Side-chain replacements in a minibinder for ribosome-binding factor A

The target was ribosome-binding factor A from an Acidobacteriota bacterium.

Target sequence: MQPSRRPQRIALQIQHEVSVMISRDMKDRRVGFVTVTGVQMSPDLRHARIFVSLMGSEEEKKESMDTLTHAAGWIRRELGQRIRMKFVPEIAFLTDTSQDYGRHIDELIDKIHGNTDE

Starting binder sequence: SEREERRKEQYEQAKEQIAEALEREAESGSIESVQRILIAKQKYKMLIRFYAPEDEEFYEEVIEEMREKLEEKIEETDDEDEREMLELQLKFLD

Nothing was measured experimentally: all structures and binding effects are computational predictions.

The first step put histidine in place of Tyr11 and glutamate in place of Gln13, residues in the binder's first helix that grazed the target's Ile112 and Leu108, respectively. The variant was strongly disfavored by the calculation, and the starting design remained the parent. His11 rested against Ile112, but Glu13 found no steady partner, and the binder's Tyr51 lost contact with Ile112. Neither replacement could be blamed individually.

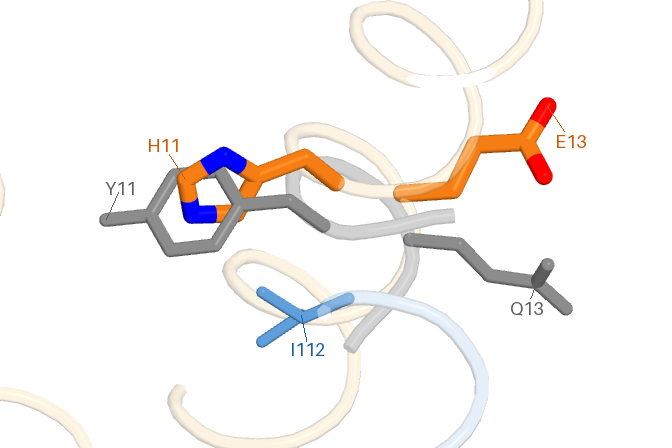
Histidine in place of Tyr11 and glutamate in place of Gln13 near target Ile112, with old side chains gray, new ones orange and target residues blue. Here and below, any dashes link polar atoms that lie close in one sampled model; some don't hold up in repeat predictions, and the text doesn't count them.

The second step placed phenylalanine at Arg7, which lay against the target's Asn115 and Thr116, and glutamine at Arg36, which lay against its Tyr101. This pair greatly underperformed in silico. The variant could not be positioned reliably on the target, so there were no new contacts to explain the loss.

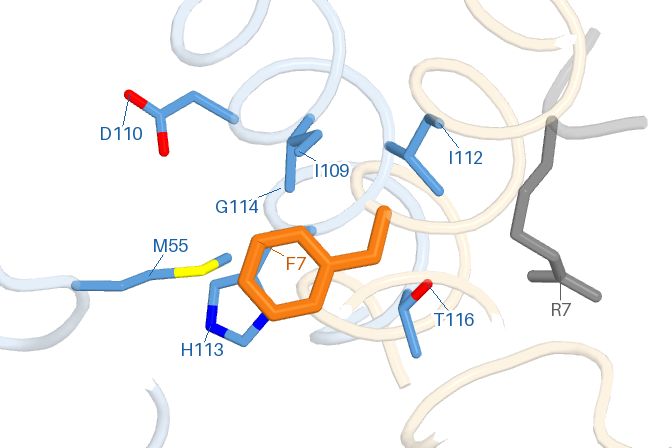
Phenylalanine in place of Arg7, overlaid on the parent's pose near target Ile112, His113 and Thr116.

Next came alanine in place of Tyr11, at the edge of the target's Ile112, with phenylalanine in place of Leu88, a fourth-helix residue touching the target's Leu12. Predicted binding was much weaker, and the parent was kept. The binding arrangement was again uncertain, leaving open whether the smaller side chain, the bulkier one or both were responsible.

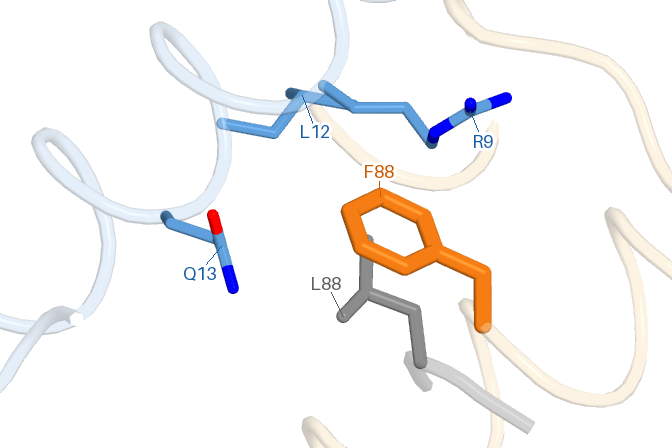
Phenylalanine in place of Leu88, with target Arg9, Leu12 and Gln13.

Ile39, in the binder's second helix, sat against the target's Thr37 and Tyr101. With alanine in its place, the modelled interface deteriorated. Ala39 only brushed target Gln15, Thr35 and Val36 and no longer reached Tyr101. A methyl group was probably too small to fill the space that isoleucine had occupied.

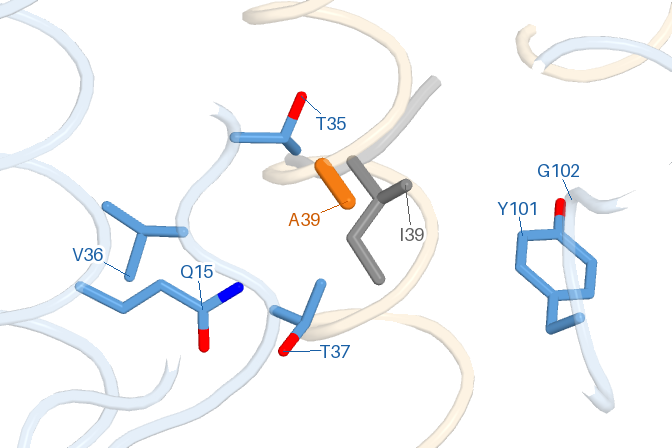
Alanine in place of Ile39, with target Gln15, Thr35, Val36, Thr37 and Tyr101.

The fifth step put asparagine in place of Gln17, a first-helix residue that hydrogen-bonded to the target's His104 and touched its Leu108. The calculation disfavored the change. Asn17 kept the Leu108 contact but lost the hydrogen bond, suggesting that the same amide on a shorter side chain could not span the gap.

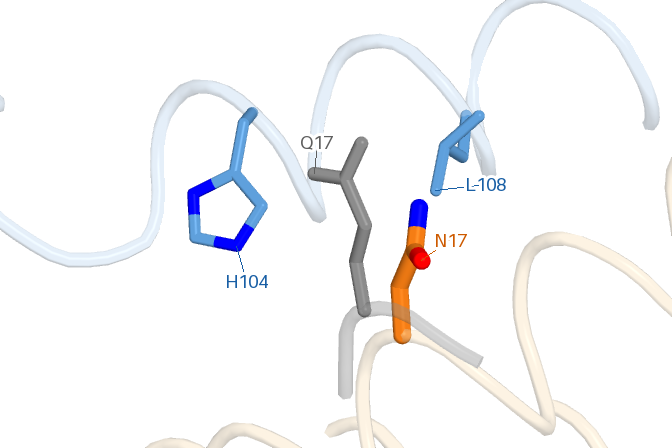
Asparagine in place of Gln17, with target His104 and Leu108.

Tryptophan was then tried in place of Glu25, a first-helix residue in marginal contact with the target's Tyr101. The variant fell far behind the parent in silico, and no dependable model of the complex emerged. The large indole ring may have been hard to accommodate, but no contacts were available to confirm this.

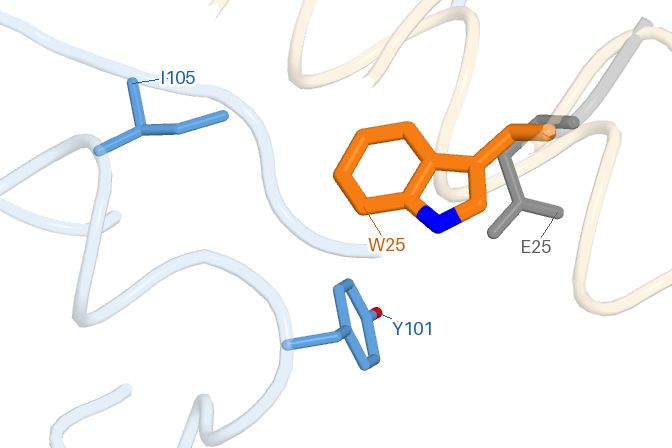
Tryptophan in place of Glu25, with target Tyr101 and Ile105.

The seventh step combined valine in place of Ile39, the neighbor of target Thr37 and Tyr101, with methionine in place of Leu47, which skimmed target Ile109 and Ile112. The design was predicted to bind more weakly, so the starting sequence was still the parent. Met47 settled against both isoleucines, while Val39 touched target Thr35 and Thr37 but missed Tyr101. Alanine had lost that ring too, which hinted at a need for length at position 39, although methionine's contribution was not isolated.

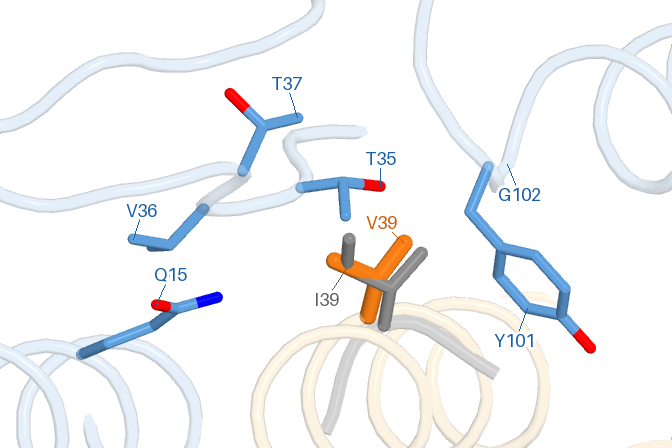
Valine in place of Ile39, with target Thr35, Thr37 and Tyr101.

Gln10, in the first helix, formed a hydrogen bond with the target's Asn115. The eighth step put leucine in its place. The modelled interface improved, and this variant became the parent. Leu10 gave up the hydrogen bond and nestled against target Lys111 and Ile112. Covering the isoleucine and the hydrocarbon stem of the lysine was probably worth more than a polar contact for which water could compete.

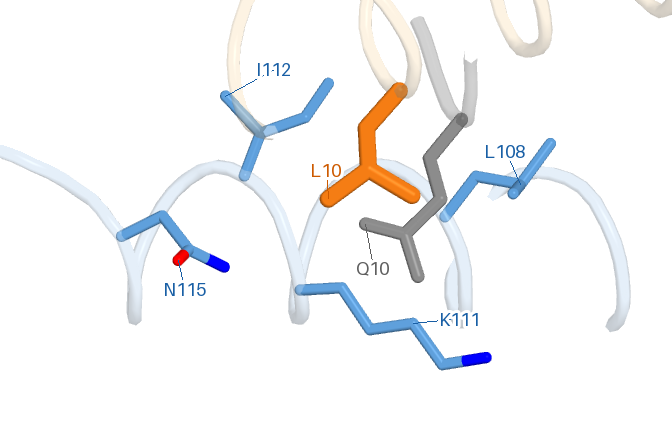
Leucine in place of Gln10, with target Leu108, Lys111, Ile112 and Asn115.

The ninth step introduced valine in place of Ala14, which touched target Leu108, and histidine in place of Phe50, which lay over target Gly32 and Phe33. The combination was heavily disfavored by the calculation. Val14 reached Ile112 as well as Leu108, whereas His50 retained only Phe33, and the binder's Gln17 lost contact with target His104. Crowding by valine or poorer coverage by histidine could have contributed.

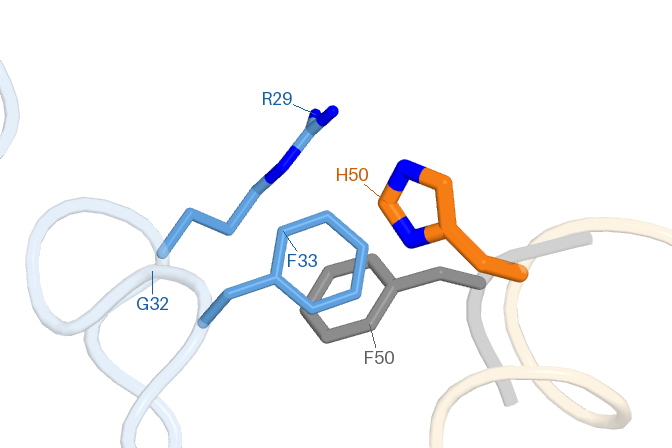
Histidine in place of Phe50, with target Arg29, Gly32 and Phe33.

The tenth step changed the second helix, with glutamate in place of Lys45 and lysine in place of Arg49. Lys45 had no stable partner; Arg49 hydrogen-bonded to the backbone of target Ser23 and Met26 but lay near the similarly charged Arg29. The variant outperformed its parent in silico, and both replacements joined Leu10 in the new parent. Glu45 formed a salt bridge with target Arg24 and a hydrogen bond with Ser23. Lys49 bonded to the backbone of target Ile22 and was no longer close to Arg29. Better charge matching with this basic patch was a likely reason, though the credit could not be divided.

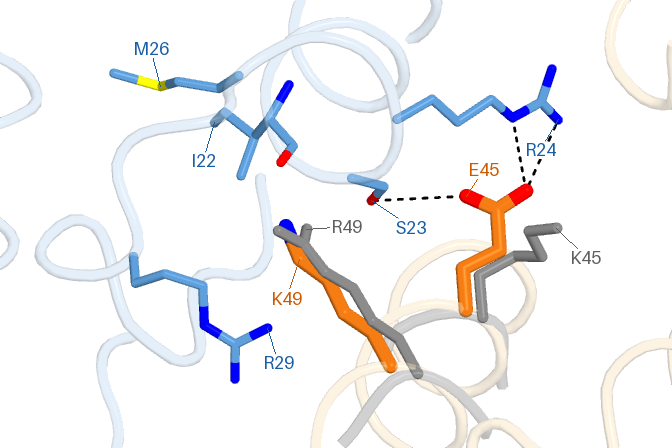
Glutamate in place of Lys45 and lysine in place of Arg49, with target Ile22, Ser23, Arg24, Met26 and Arg29.

Alanine was next put in place of both Leu10, which covered target Lys111 and Ile112, and Val34, a second-helix residue against target Leu12. Weaker binding was predicted, and neither replacement was kept. Ala34 still touched Leu12, but Ala10 made only glancing contacts. This was consistent with a need for nonpolar bulk at position 10, without excluding a cost at position 34.

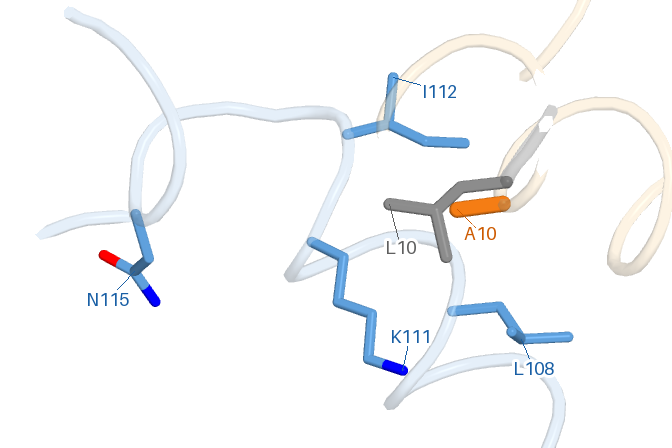
Alanine in place of Leu10, with target Leu108, Lys111, Ile112 and Asn115.

The twelfth step put leucine in place of Ala21, a first-helix residue just within reach of the target's Tyr101 and Ile105. It underperformed in silico. Leu21 made fuller contact with both, but the binder's Glu25 lost its own contact with Tyr101. The larger side chain may have disturbed an already close fit, so added hydrophobic contact was no guarantee of improvement.

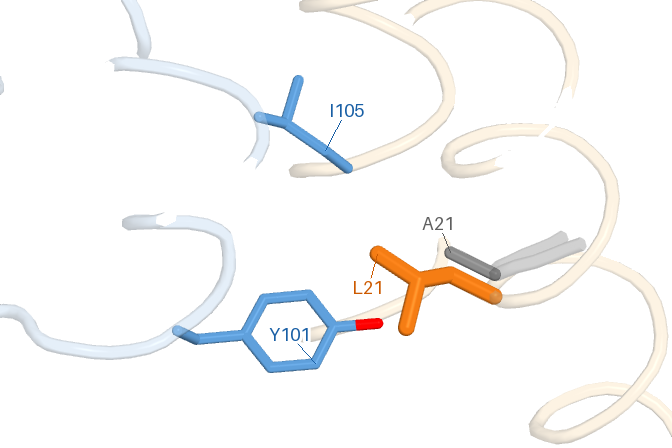
Leucine in place of Ala21, with target Tyr101 and Ile105.

In the second helix, isoleucine was then put in place of Ala40 and tyrosine in place of Leu47. Ala40 had lightly touched target Tyr101, and Leu47 had grazed target Phe33, Ile109 and Ile112. The modelled interface deteriorated sharply. Ile40 met Tyr101 and Tyr47 met both isoleucines, yet the binder's Arg3, Arg7 and Glu25 all lost contacts. The combined bulk perhaps shifted the first helix against the target.

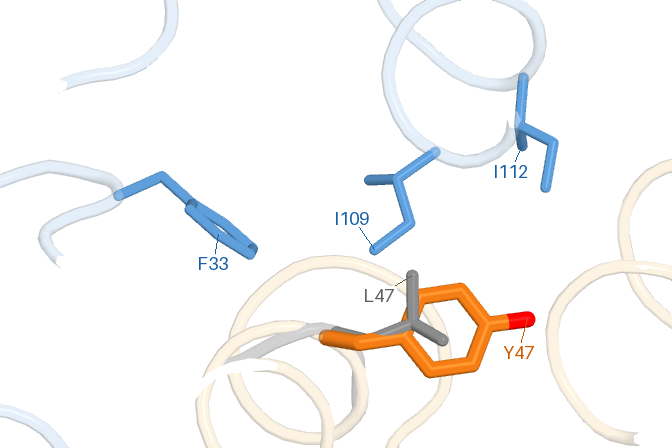
Tyrosine in place of Leu47, with target Phe33, Ile109 and Ile112.

The fourteenth step paired alanine in place of Ile31, which touched target Gln8 and Leu12 from the second helix, with histidine in place of Phe50, over target Gly32 and Phe33. The calculation favored the parent. Ala31 kept Gln8 but lost Leu12, as did the binder's Gln35, while His50 retained both neighbors and hydrogen-bonded to the Gly32 backbone. Exposing Leu12 was a plausible cost, but could not be separated from the effect of histidine.

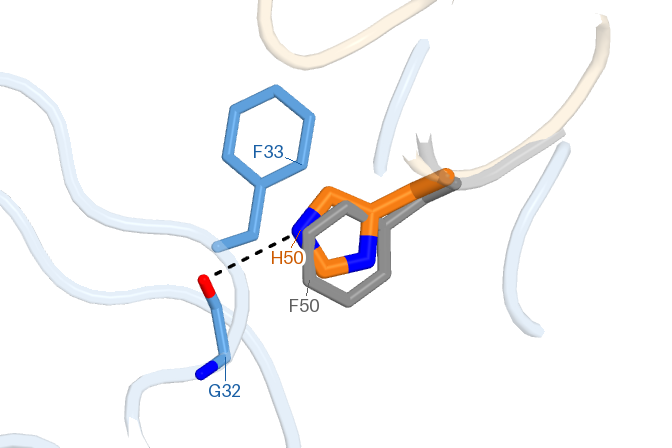
Histidine in place of Phe50, with target Gly32 and Phe33.

Histidine in place of Phe50, the ring covering target Gly32 and Phe33, was then tested alone. This variant was predicted to bind more weakly than the parent. His50 again touched both residues and bonded to the Gly32 backbone. Apparently that bond did not compensate for setting a smaller, more polar ring against Phe33. Histidine alone could therefore account for at least part of the earlier paired losses.

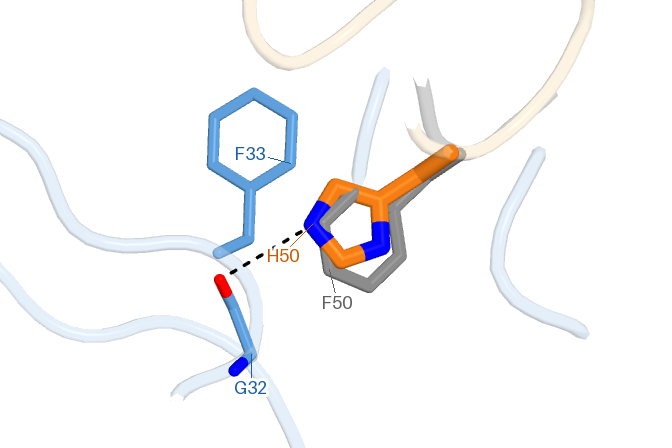
Histidine in place of Phe50 as a single replacement, with target Gly32 and Phe33.

The sixteenth step put glutamine in place of Leu10, restoring the original residue at the position facing target Lys111 and Ile112. The variant underperformed by a wide margin in silico, and leucine stayed. Gln10 touched the same residues without recovering its hydrogen bond to target Asn115, and the binder's Arg7 lost contact with Ile112. A polar amide seemed a poor substitute for hydrocarbon here, even with the same neighbors.

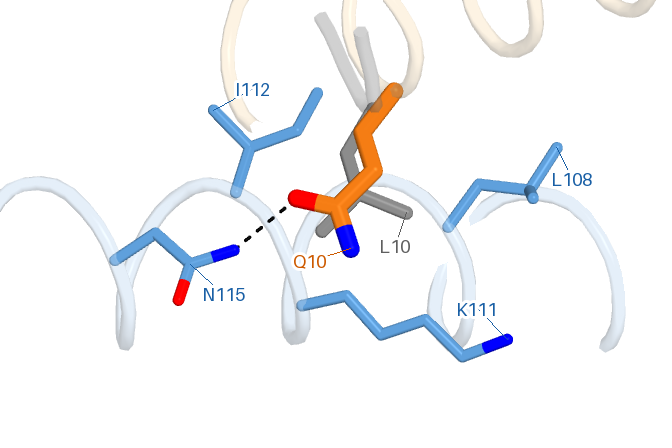
Glutamine in place of Leu10, with target Leu108, Lys111, Ile112 and Asn115.

Valine in place of Ala14, beside target Leu108, was next combined with arginine in place of Lys43, a second-helix residue that touched target Thr35 and formed a salt bridge with Asp106. The pair was disfavored by the calculation. Both new residues preserved those contacts, but the binder's Ile39 lost target Tyr101 and its Gln35 lost target Leu12. The larger side chains may have altered the seating of the helices, although the contacts did not identify which one mattered.

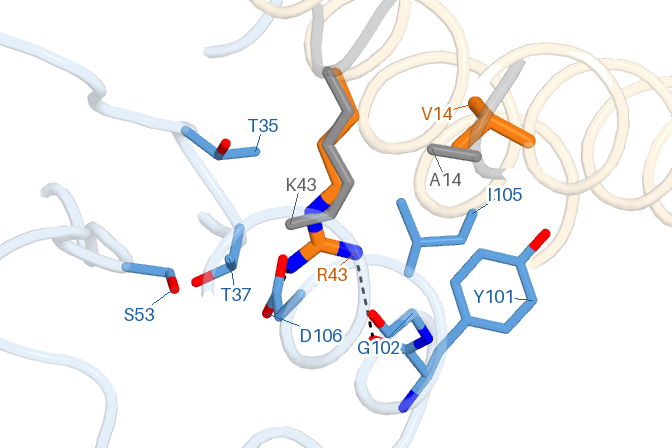
Valine in place of Ala14 and arginine in place of Lys43, with target Thr35, Ile105 and Asp106.

The eighteenth step put glutamate in place of Tyr11, which made only slight contact with the target's Ile112. Predicted binding was essentially unchanged, and the parent was retained. Glu11 lay against Ile112, presumably through its methylene groups. The aromatic ring thus appeared dispensable, and the earlier losses involving Tyr11 may have reflected the accompanying replacements or the particular residues substituted.

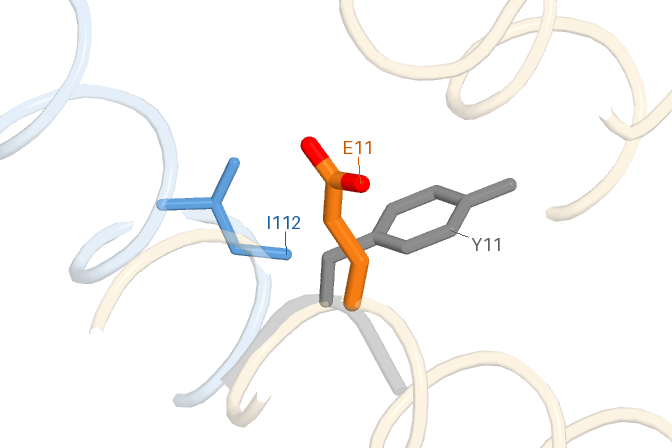
Glutamate in place of Tyr11, with target Ile112.

The best design overall carried leucine in place of Gln10, glutamate in place of Lys45 and lysine in place of Arg49. It far outperformed the starting design in silico, and its interface was modelled with confidence.

Final binder sequence: SEREERRKELYEQAKEQIAEALEREAESGSIESVQRILIAKQKYEMLIKFYAPEDEEFYEEVIEEMREKLEEKIEETDDEDEREMLELQLKFLD

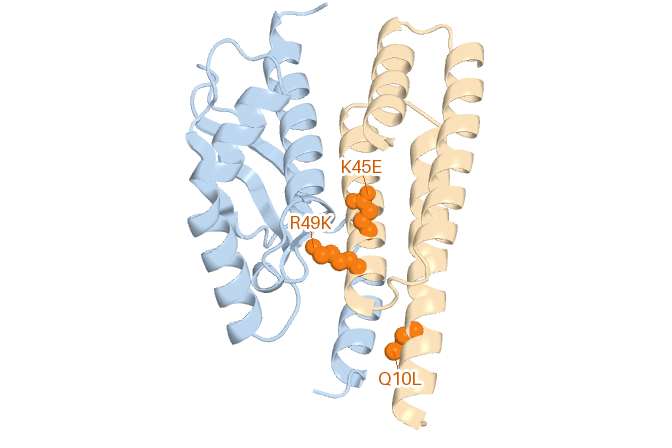
The final complex, with the target pale blue, the binder pale orange and side chains that differ from the start shown as orange spheres.

Taken together, the predictions favored nonpolar side chains of well-matched size on this target's hydrophobic surfaces: leucine at binder position 10 against Lys111 and Ile112, isoleucine at 39 between Thr37 and Tyr101, and phenylalanine at 50 over Gly32 and Phe33. The binder's Ile31, Val34 and Phe92 covered target Leu12, although their individual contributions were not established.

Among polar residues, the predictions favored glutamine's reach at position 17, beside target His104, and the combination of glutamate at 45 and lysine at 49 by target Ile22, Ser23 and Arg24. The best model also retained hydrogen bonds from the binder's Gln42 to the backbone of target Val34 and Val36, and salt bridges from its Lys43, Asp81 and Glu84 to target Asp106, Arg5 and Arg9, respectively.

The calculations argued against shortening binder residues 17 or 39, making 10 or 50 more polar, and putting bulky residues at 21 or 25 near target Tyr101. Enlargements at 14, 40 and 47 were also disfavored, but only in combinations, so that evidence was weaker.